# Side-chain preferences of a minibinder against a MerR-type protein

A tyrosine on one helix of the target, an HTH merR-type domain-containing protein, lies against a cluster of side chains from the starting design, a 66-residue helical minibinder. The site also includes a leucine-rich patch and a polar loop. All structures and binding outcomes here are computed predictions, and none comes from an assay.

Target sequence: MPSSTWTISELAREFDVTPRTIRFYEDQGIVSPAREGRNRIFGPRDRTRLKLALRGKRLGLQLSEILTLIDMYDGPGDTEVQLRQYLSVLQQHRATLEQQRRDIEDTLQEISLQERQCRELLAQKP

Starting binder: MSMLEILAEMFEQALERAEKNGDFFPSFFELMHIAAIFFNSAAETGGEDSPEAKRFKELFDRFLFQ

In silico complex, binder last:
């Protein structure tokens, strides 16, 4: 059977972080290890939550955003509510991408104007 | 297609996009939202041991441990 519990040192080594980083996530409520005497004992749920938090951090998410997503993942939920929330996120992402496309199109138009003006100046050289 | 099948397909498509393009910020949000919906829907319908759920857990592990 694969291991079903981990020490803080084992998780720190697995995810290439310090034990202080893992203790910080415990303080923030991302992981909630059991205690055996002085030792923290992490289960599979905590290992998954830690990995997800580290991925979110790498992607530049704020800590509050990370906690919200992780709690949605393994907290109680209602399928219809979750689908409506996901639809709202998709609509916001679509709007952002469409604005980015418009900005790119505007920039390309500006570049085309500068290219034309540059060519006109070159054609005026004696 | 059942809801679980659709959700698994949605997750796989988002995962493949993320792997192709690098770990894009929107792809992480998509993957987490779809996973939450899948696991909750499986619990609501008693489908936690279904073939769809077994396939989804493999996809989720691929996402989680890459």
């Amino acid at each position: 059977m694969p291991s079903s519990t981990w020490t803080i040192s084992e998780l720190a080594r697995e995810f290439d972080v310090t034990p202080r980083t893992i203790r910080f996530y415990e303080d923030q409520g991302i992981v909630s290890p059991a205690r055996e005497g002085r030792n923290r004992i992490f289960g599979p749920r905590d290992r998954t939550r830690l990995k997800l938090a580290l991925r979110g951090k790498r992607l530049g998410l704020q800590l509050s955003e990370i906690l919200t997503l992780i709690d949605m993942y393994d907290g109680p939920g209602d399928t219809e509510v979750q689908l409506r929330q996901y639809l709202s996120v998709l609509q916001q992402h679509r709007a952002t991408l469409e604005q980015q496309r418009r900005d790119i199109e505007d920039t390309l138009q500006e570049i085309s104007l500068q290219e034309r003006q540059c060519r006109e100046l070159l054609a005026q050289k004696p | 297609m059942s809801m679980l099948e659709i959700l698994a397909e949605m997750f796989e498509q988002a995962l493949e996009r993320a792997e192709k393009n690098g770990d894009f910020f929107p792809s992480f949000f998509e993957l987490m939202h779809i996973a939450a919906i899948f696991f909750n829907s499986a619990a609501e319908t008693g489908g936690e041991d279904s073939p769809e759920a077994k396939r989804f857990k493999e996809l989720f592990d691929r996402f989680l441990f890459q």

Each variant carries mutations in the binder and is compared with the reference, the best design up to that point.

## Helix 3 and the central helix

With L64E, the modelled interface deteriorates sharply. Binder L64, on helix 3, rests against target T48, K51 and L52, while the variant cannot be placed reliably. A carboxylate probably suits this nonpolar contact poorly, despite the nearby lysine.

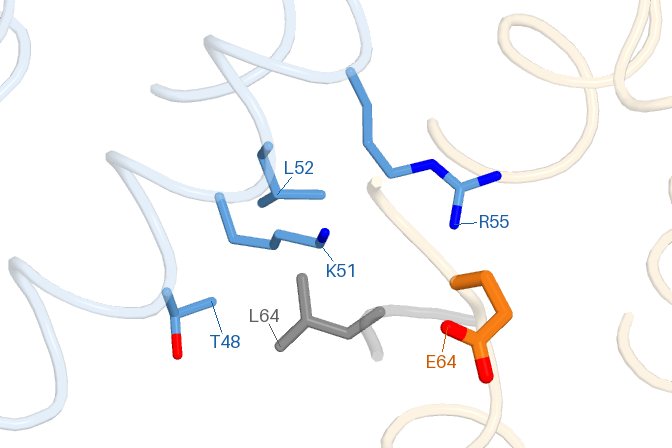
L64E laid onto the reference pose, with the old side chain gray, the new one orange and target T48, K51, L52 and R55 blue. Throughout, dashed lines are the polar contacts of just the one model drawn; the text follows the consensus of the predictions, so the two can differ.

P26E leaves the modelled interface about level. Either residue meets target H93 from helix 2, the binder's central helix. Elsewhere, gains such as binder F60 reaching target L52 may offset losses that include the salt bridges from binder D23 to target R55 and R58.

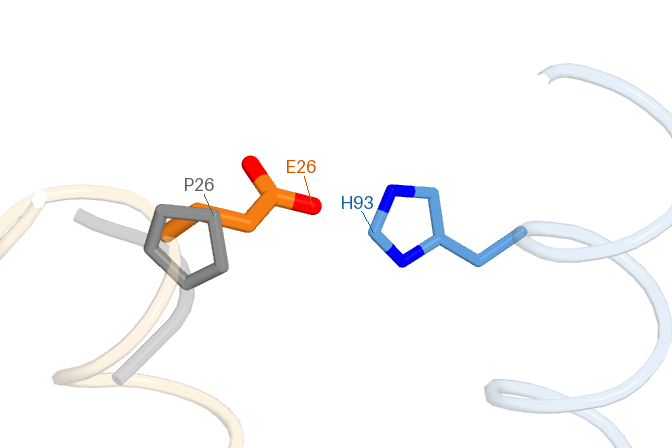
P26E beside target H93.

The modelled interface deteriorates with H33N/N40G. In the reference, binder H33 lies against target M72, Y86 and V89, and binder N40 hydrogen-bonds to target T79 and the G77 backbone. The variant has no dependable pose, and this comparison cannot separate the mutations.

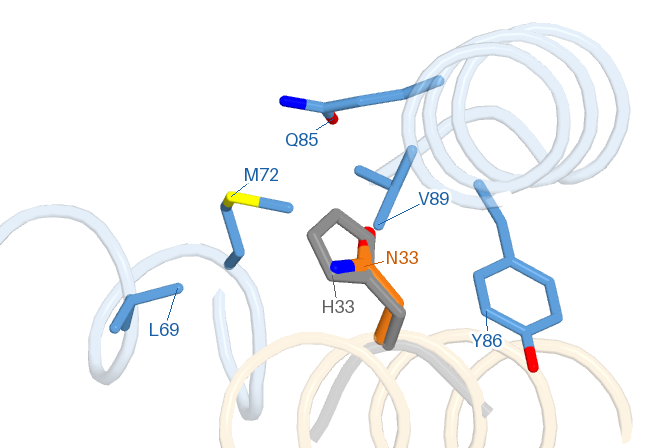
H33N with target M72, Y86 and V89.

## Helix 1 and the rim

M3S makes little difference to the modelled interface. Binder M3 only grazes target T79, and serine makes no lasting contact. The salt bridges of binder D23 again disappear without evident cost.

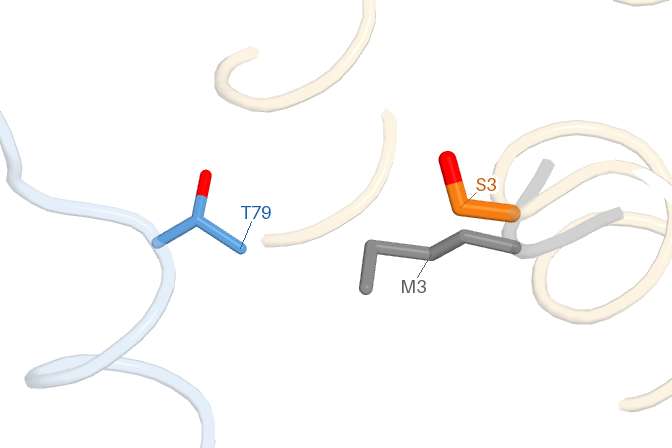
M3S near target T79.

F24S/F65A improves the modelled interface and becomes the reference. In the binder's loop, F24 has no stable contact, whereas serine brushes target L59. Binder F65 leans on target R47, whereas alanine just reaches target K51. New hydrogen bonds join binder L64 to target K51, through backbone, and binder Q66 to target R55. Less bulk may let the C-terminus settle, but neither mutation is tested alone.

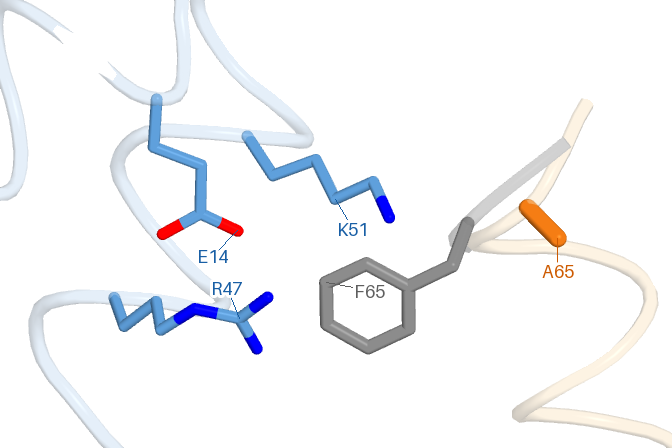
F65A with target E14, R47 and K51.

After M10L, the modelled interface is much the same. Binder M10 reaches from helix 1 to target Y86, and leucine does not hold that contact, which suggests it contributes little.

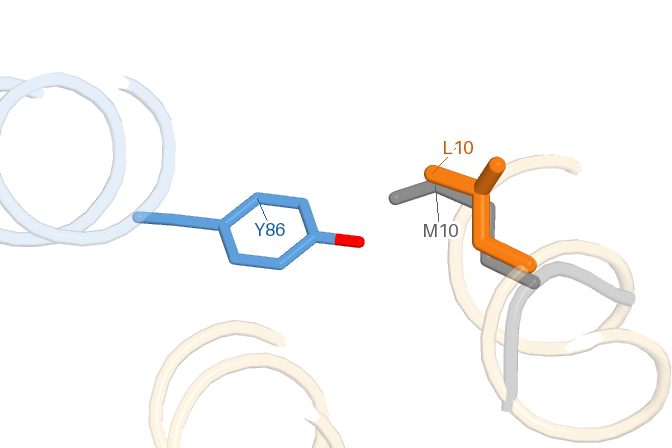
M10L beside target Y86.

## The leucine-rich patch and the polar loop

F28K/S41A causes a large deterioration of the modelled interface. Binder F28 sits among target L52, R55, G56, L59 and L69, while binder S41 only skims target T79. No reliable pose emerges for the variant. Placing a positive charge among leucines and beside an arginine is the likelier cause, although it is not isolated.

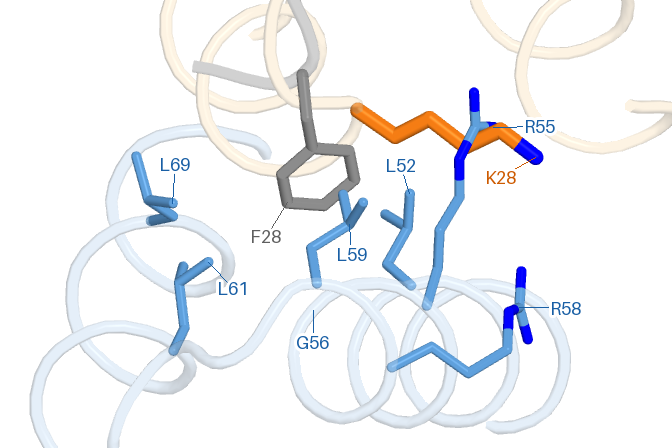
F28K laid onto the reference pose, among target L52, R55, G56, L59 and L69.

With N40G alone, the modelled interface deteriorates. Binder N40 touches target Q82 and hydrogen-bonds to the target loop at T79 and the G77 backbone; glycine keeps only a faint contact with T79. Loss of the amide plausibly explains the result, and glycine may also loosen the helix.

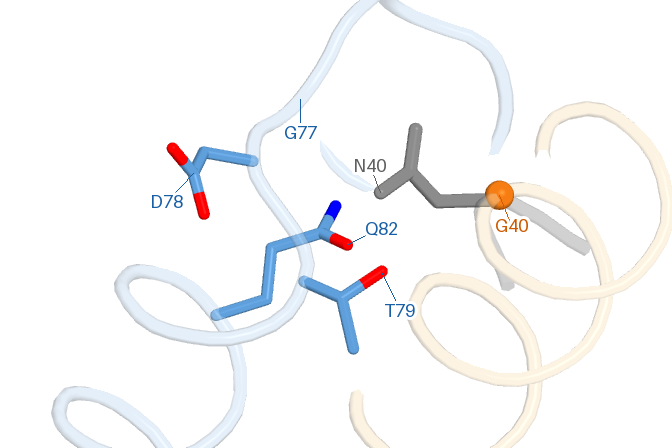
N40G with target G77, D78, T79 and Q82.

The modelled interface improves greatly with F25A, which is carried forward. Binder F25 lies on target L61, whereas alanine only brushes target L59 and L61. Further along the helix, binder A36 gains contact with target Y73. The ring may have kept helix 2 from seating well, although the contacts alone do not explain so large a gain.

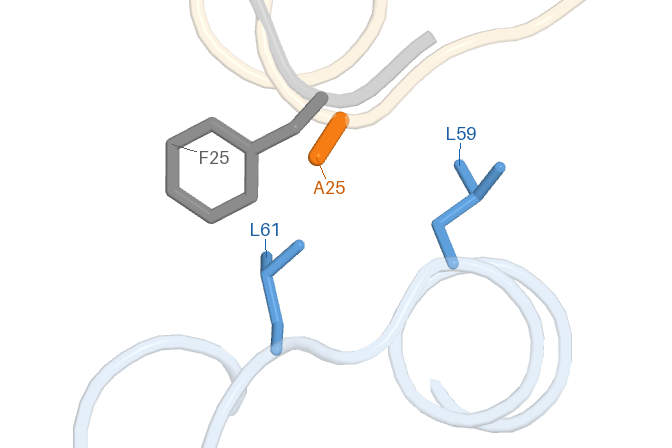
F25A beside target L59 and L61.

M32R makes the modelled interface deteriorate severely. Binder M32 nestles among target L52, L69, I70 and Y73, and the variant's placement is uncertain. Arginine is long and flexible like methionine, but its charged tip would probably have to shed water here with no acidic partner in return.

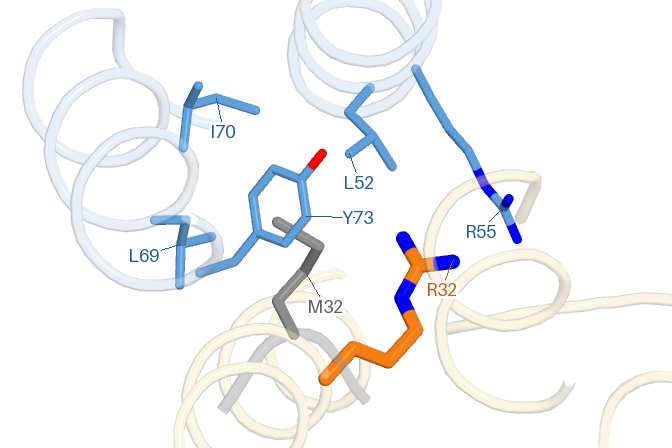
M32R laid onto the reference pose, among target L52, L69, I70 and Y73.

## The C-terminus

Q66N has no appreciable effect on the modelled interface. Binder Q66 hydrogen-bonds to target R55, which the shorter asparagine scarcely reaches. A bond at the end of a chain may be worth little, since termini tend to be mobile and water competes for their polar groups.

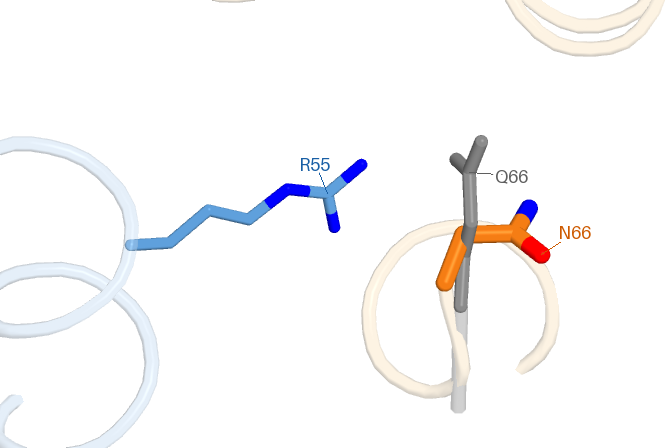
Q66N near target R55.

## The binding face of helix 2

With F29I, the modelled interface improves, and this variant becomes the reference. In the preceding reference, binder F29 contacts target L69; isoleucine keeps that contact and adds target L61 and V89. The compact, branched side chain appears to fit between these aliphatic residues better than a flat ring.

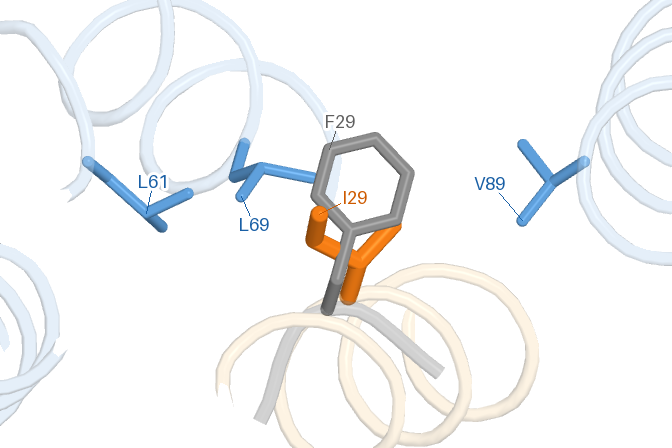
F29I among target L61, L69 and V89.

The modelled interface deteriorates steeply with M3V/F28R. Binder M3 has no persistent target contact, whereas binder F28 is surrounded by target L52, R55, G56, L59, L61 and L69. The variant yields no trustworthy pose. As with lysine, charge in the leucine-rich patch is the probable cause, though again a second mutation is present.

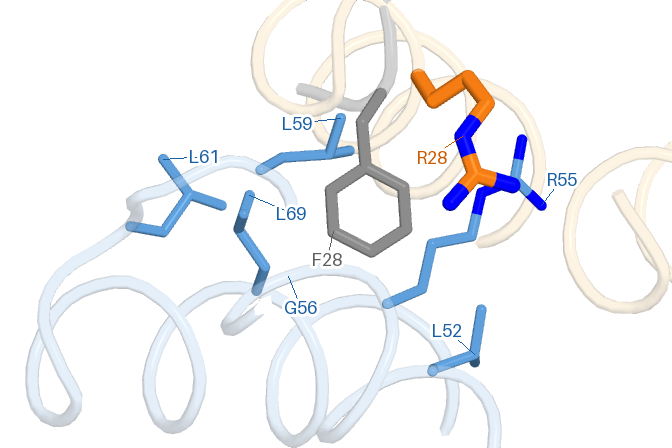
F28R laid onto the reference pose, among target L52, R55, L59, L61 and L69.

M32Y/E44N brings a large deterioration of the modelled interface. At binder position 32, tyrosine retains target Y73 and hydrogen-bonds to the backbone of target M72, but gives up methionine's contacts with target L52, L69 and I70. Binder E44 hydrogen-bonds to the side chain and backbone of target T79, and asparagine holds neither. Binder N40 also loses target G77, and binder F60 loses target Y73. Both the nonpolar patch and the loop are disturbed, so either mutation could be responsible.

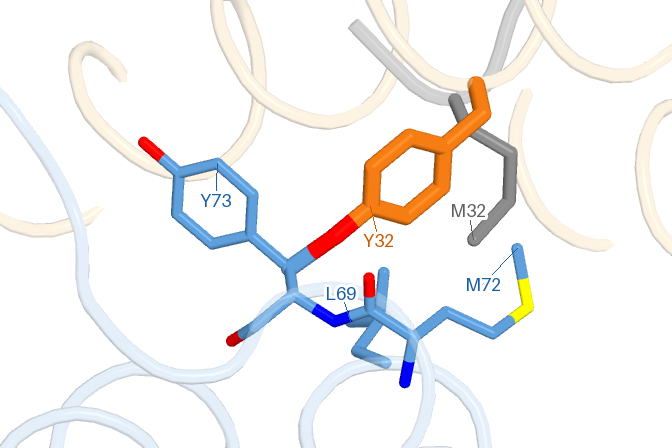
M32Y with target L69, M72 and Y73, the old binder laid onto the new pose.

The modelled interface holds steady with E30H. Binder E30 hydrogen-bonds to target Y86; histidine stays against that ring but bonds to target H93 instead. One polar interaction seems to substitute for the other.

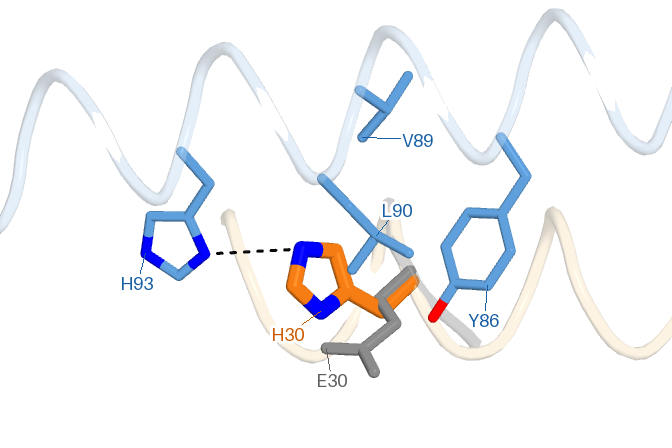
E30H with target Y86, V89, L90 and H93.

Under F28M/E30G, the modelled interface deteriorates strongly. Methionine at binder position 28 keeps target L52, R55, G56 and L59 but misses L61 and L69. Glycine at position 30 loses the hydrogen bond to target Y86, and binder A36 parts from target Y73. Nonpolar character alone may not replace the ring, but a glycine within the helix could also account for the decline.

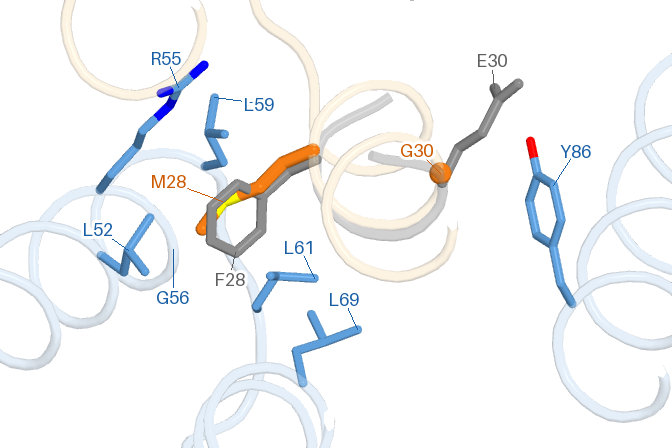
F28M/E30G with target L52, R55, L59, L61, L69 and Y86.

D23E/H33F leads the modelled interface to deteriorate. At binder position 23, glutamate preserves the salt bridge to target R55 and the contact with target L59. At position 33, phenylalanine keeps target M72 and Y86 but loses Q85 and V89. A new backbone hydrogen bond between binder L64 and target R55 does not compensate. The lost contacts point to H33F without isolating it.

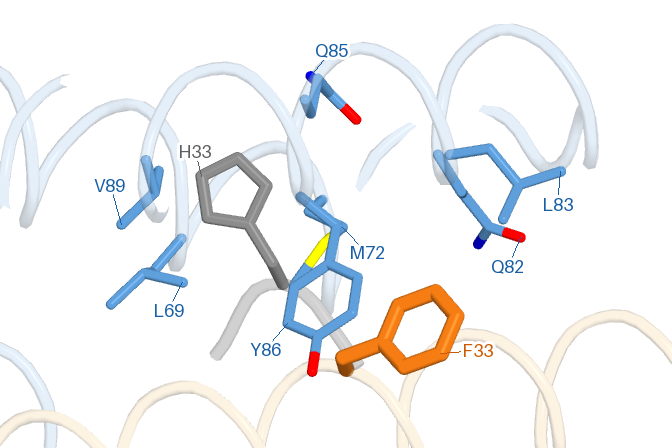
H33F among target M72, Q85, Y86 and V89.

I34L leaves the modelled interface essentially unchanged. Binder I34 rests on target Y86, and its isomer leucine does likewise.

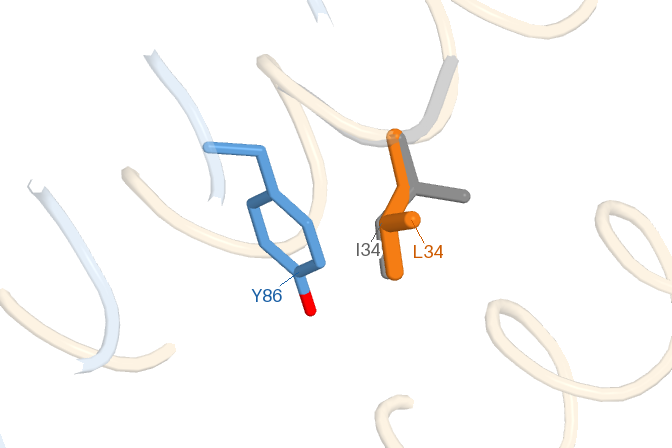
I34L beside target Y86.

With I34M, the modelled interface neither improves nor deteriorates noticeably. Methionine also covers target Y86, although binder M10 loses its contact with that ring. Position 34 seems to accept nonpolar side chains of similar size, whatever their branching.

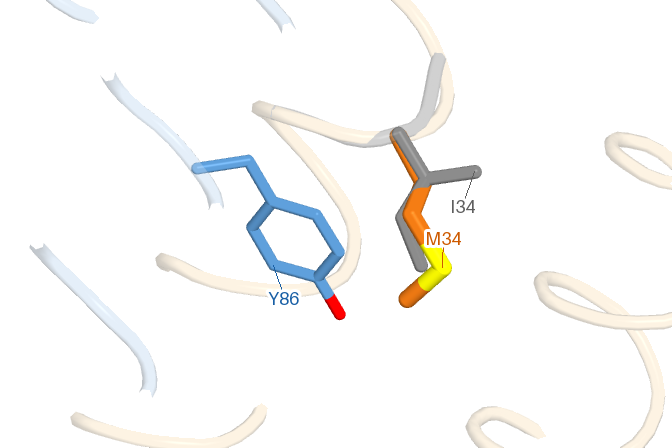
I34M beside target Y86.

## The whole interface

The best design combines F24S/F25A/F29I/F65A. Its modelled interface is predicted with confidence and improves greatly on that of the starting binder.

Final binder: MSMLEILAEMFEQALERAEKNGDSAPSFIELMHIAAIFFNSAAETGGEDSPEAKRFKELFDRFLAQ

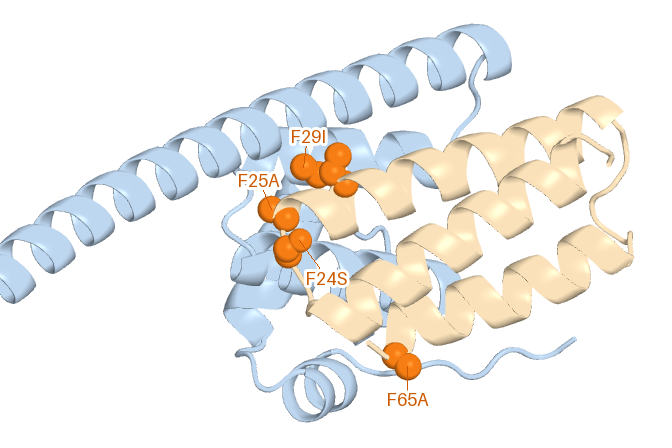
The final complex, with the target pale blue, the binder pale orange and side chains that differ from the start as orange spheres.

The predictions favor a binder whose central helix presents well-fitted nonpolar side chains: phenylalanine at 28 in the leucine-rich patch, isoleucine at 29 between target L61, L69 and V89, and methionine at 32 against target L52, L69, I70 and Y73. Leucine at binder position 64 extends this surface from helix 3. Toward the target loop, they favor a hydrogen-bonding asparagine at 40. Binder H33 and E44 also appear worth keeping, although the evidence for them, as for F28, comes only from paired mutations.

At the binder's rim, the predictions prefer less bulk, with alanine at 25 and, as a pair, serine at 24 and alanine at 65. Binder positions 3, 10, 26, 30, 34 and 66 tolerate the substitutions tried. The changes to avoid for predicted binding are glutamate at 64, arginine at 32, glycine at 40 and, most likely, a positive charge or loss of the ring at 28.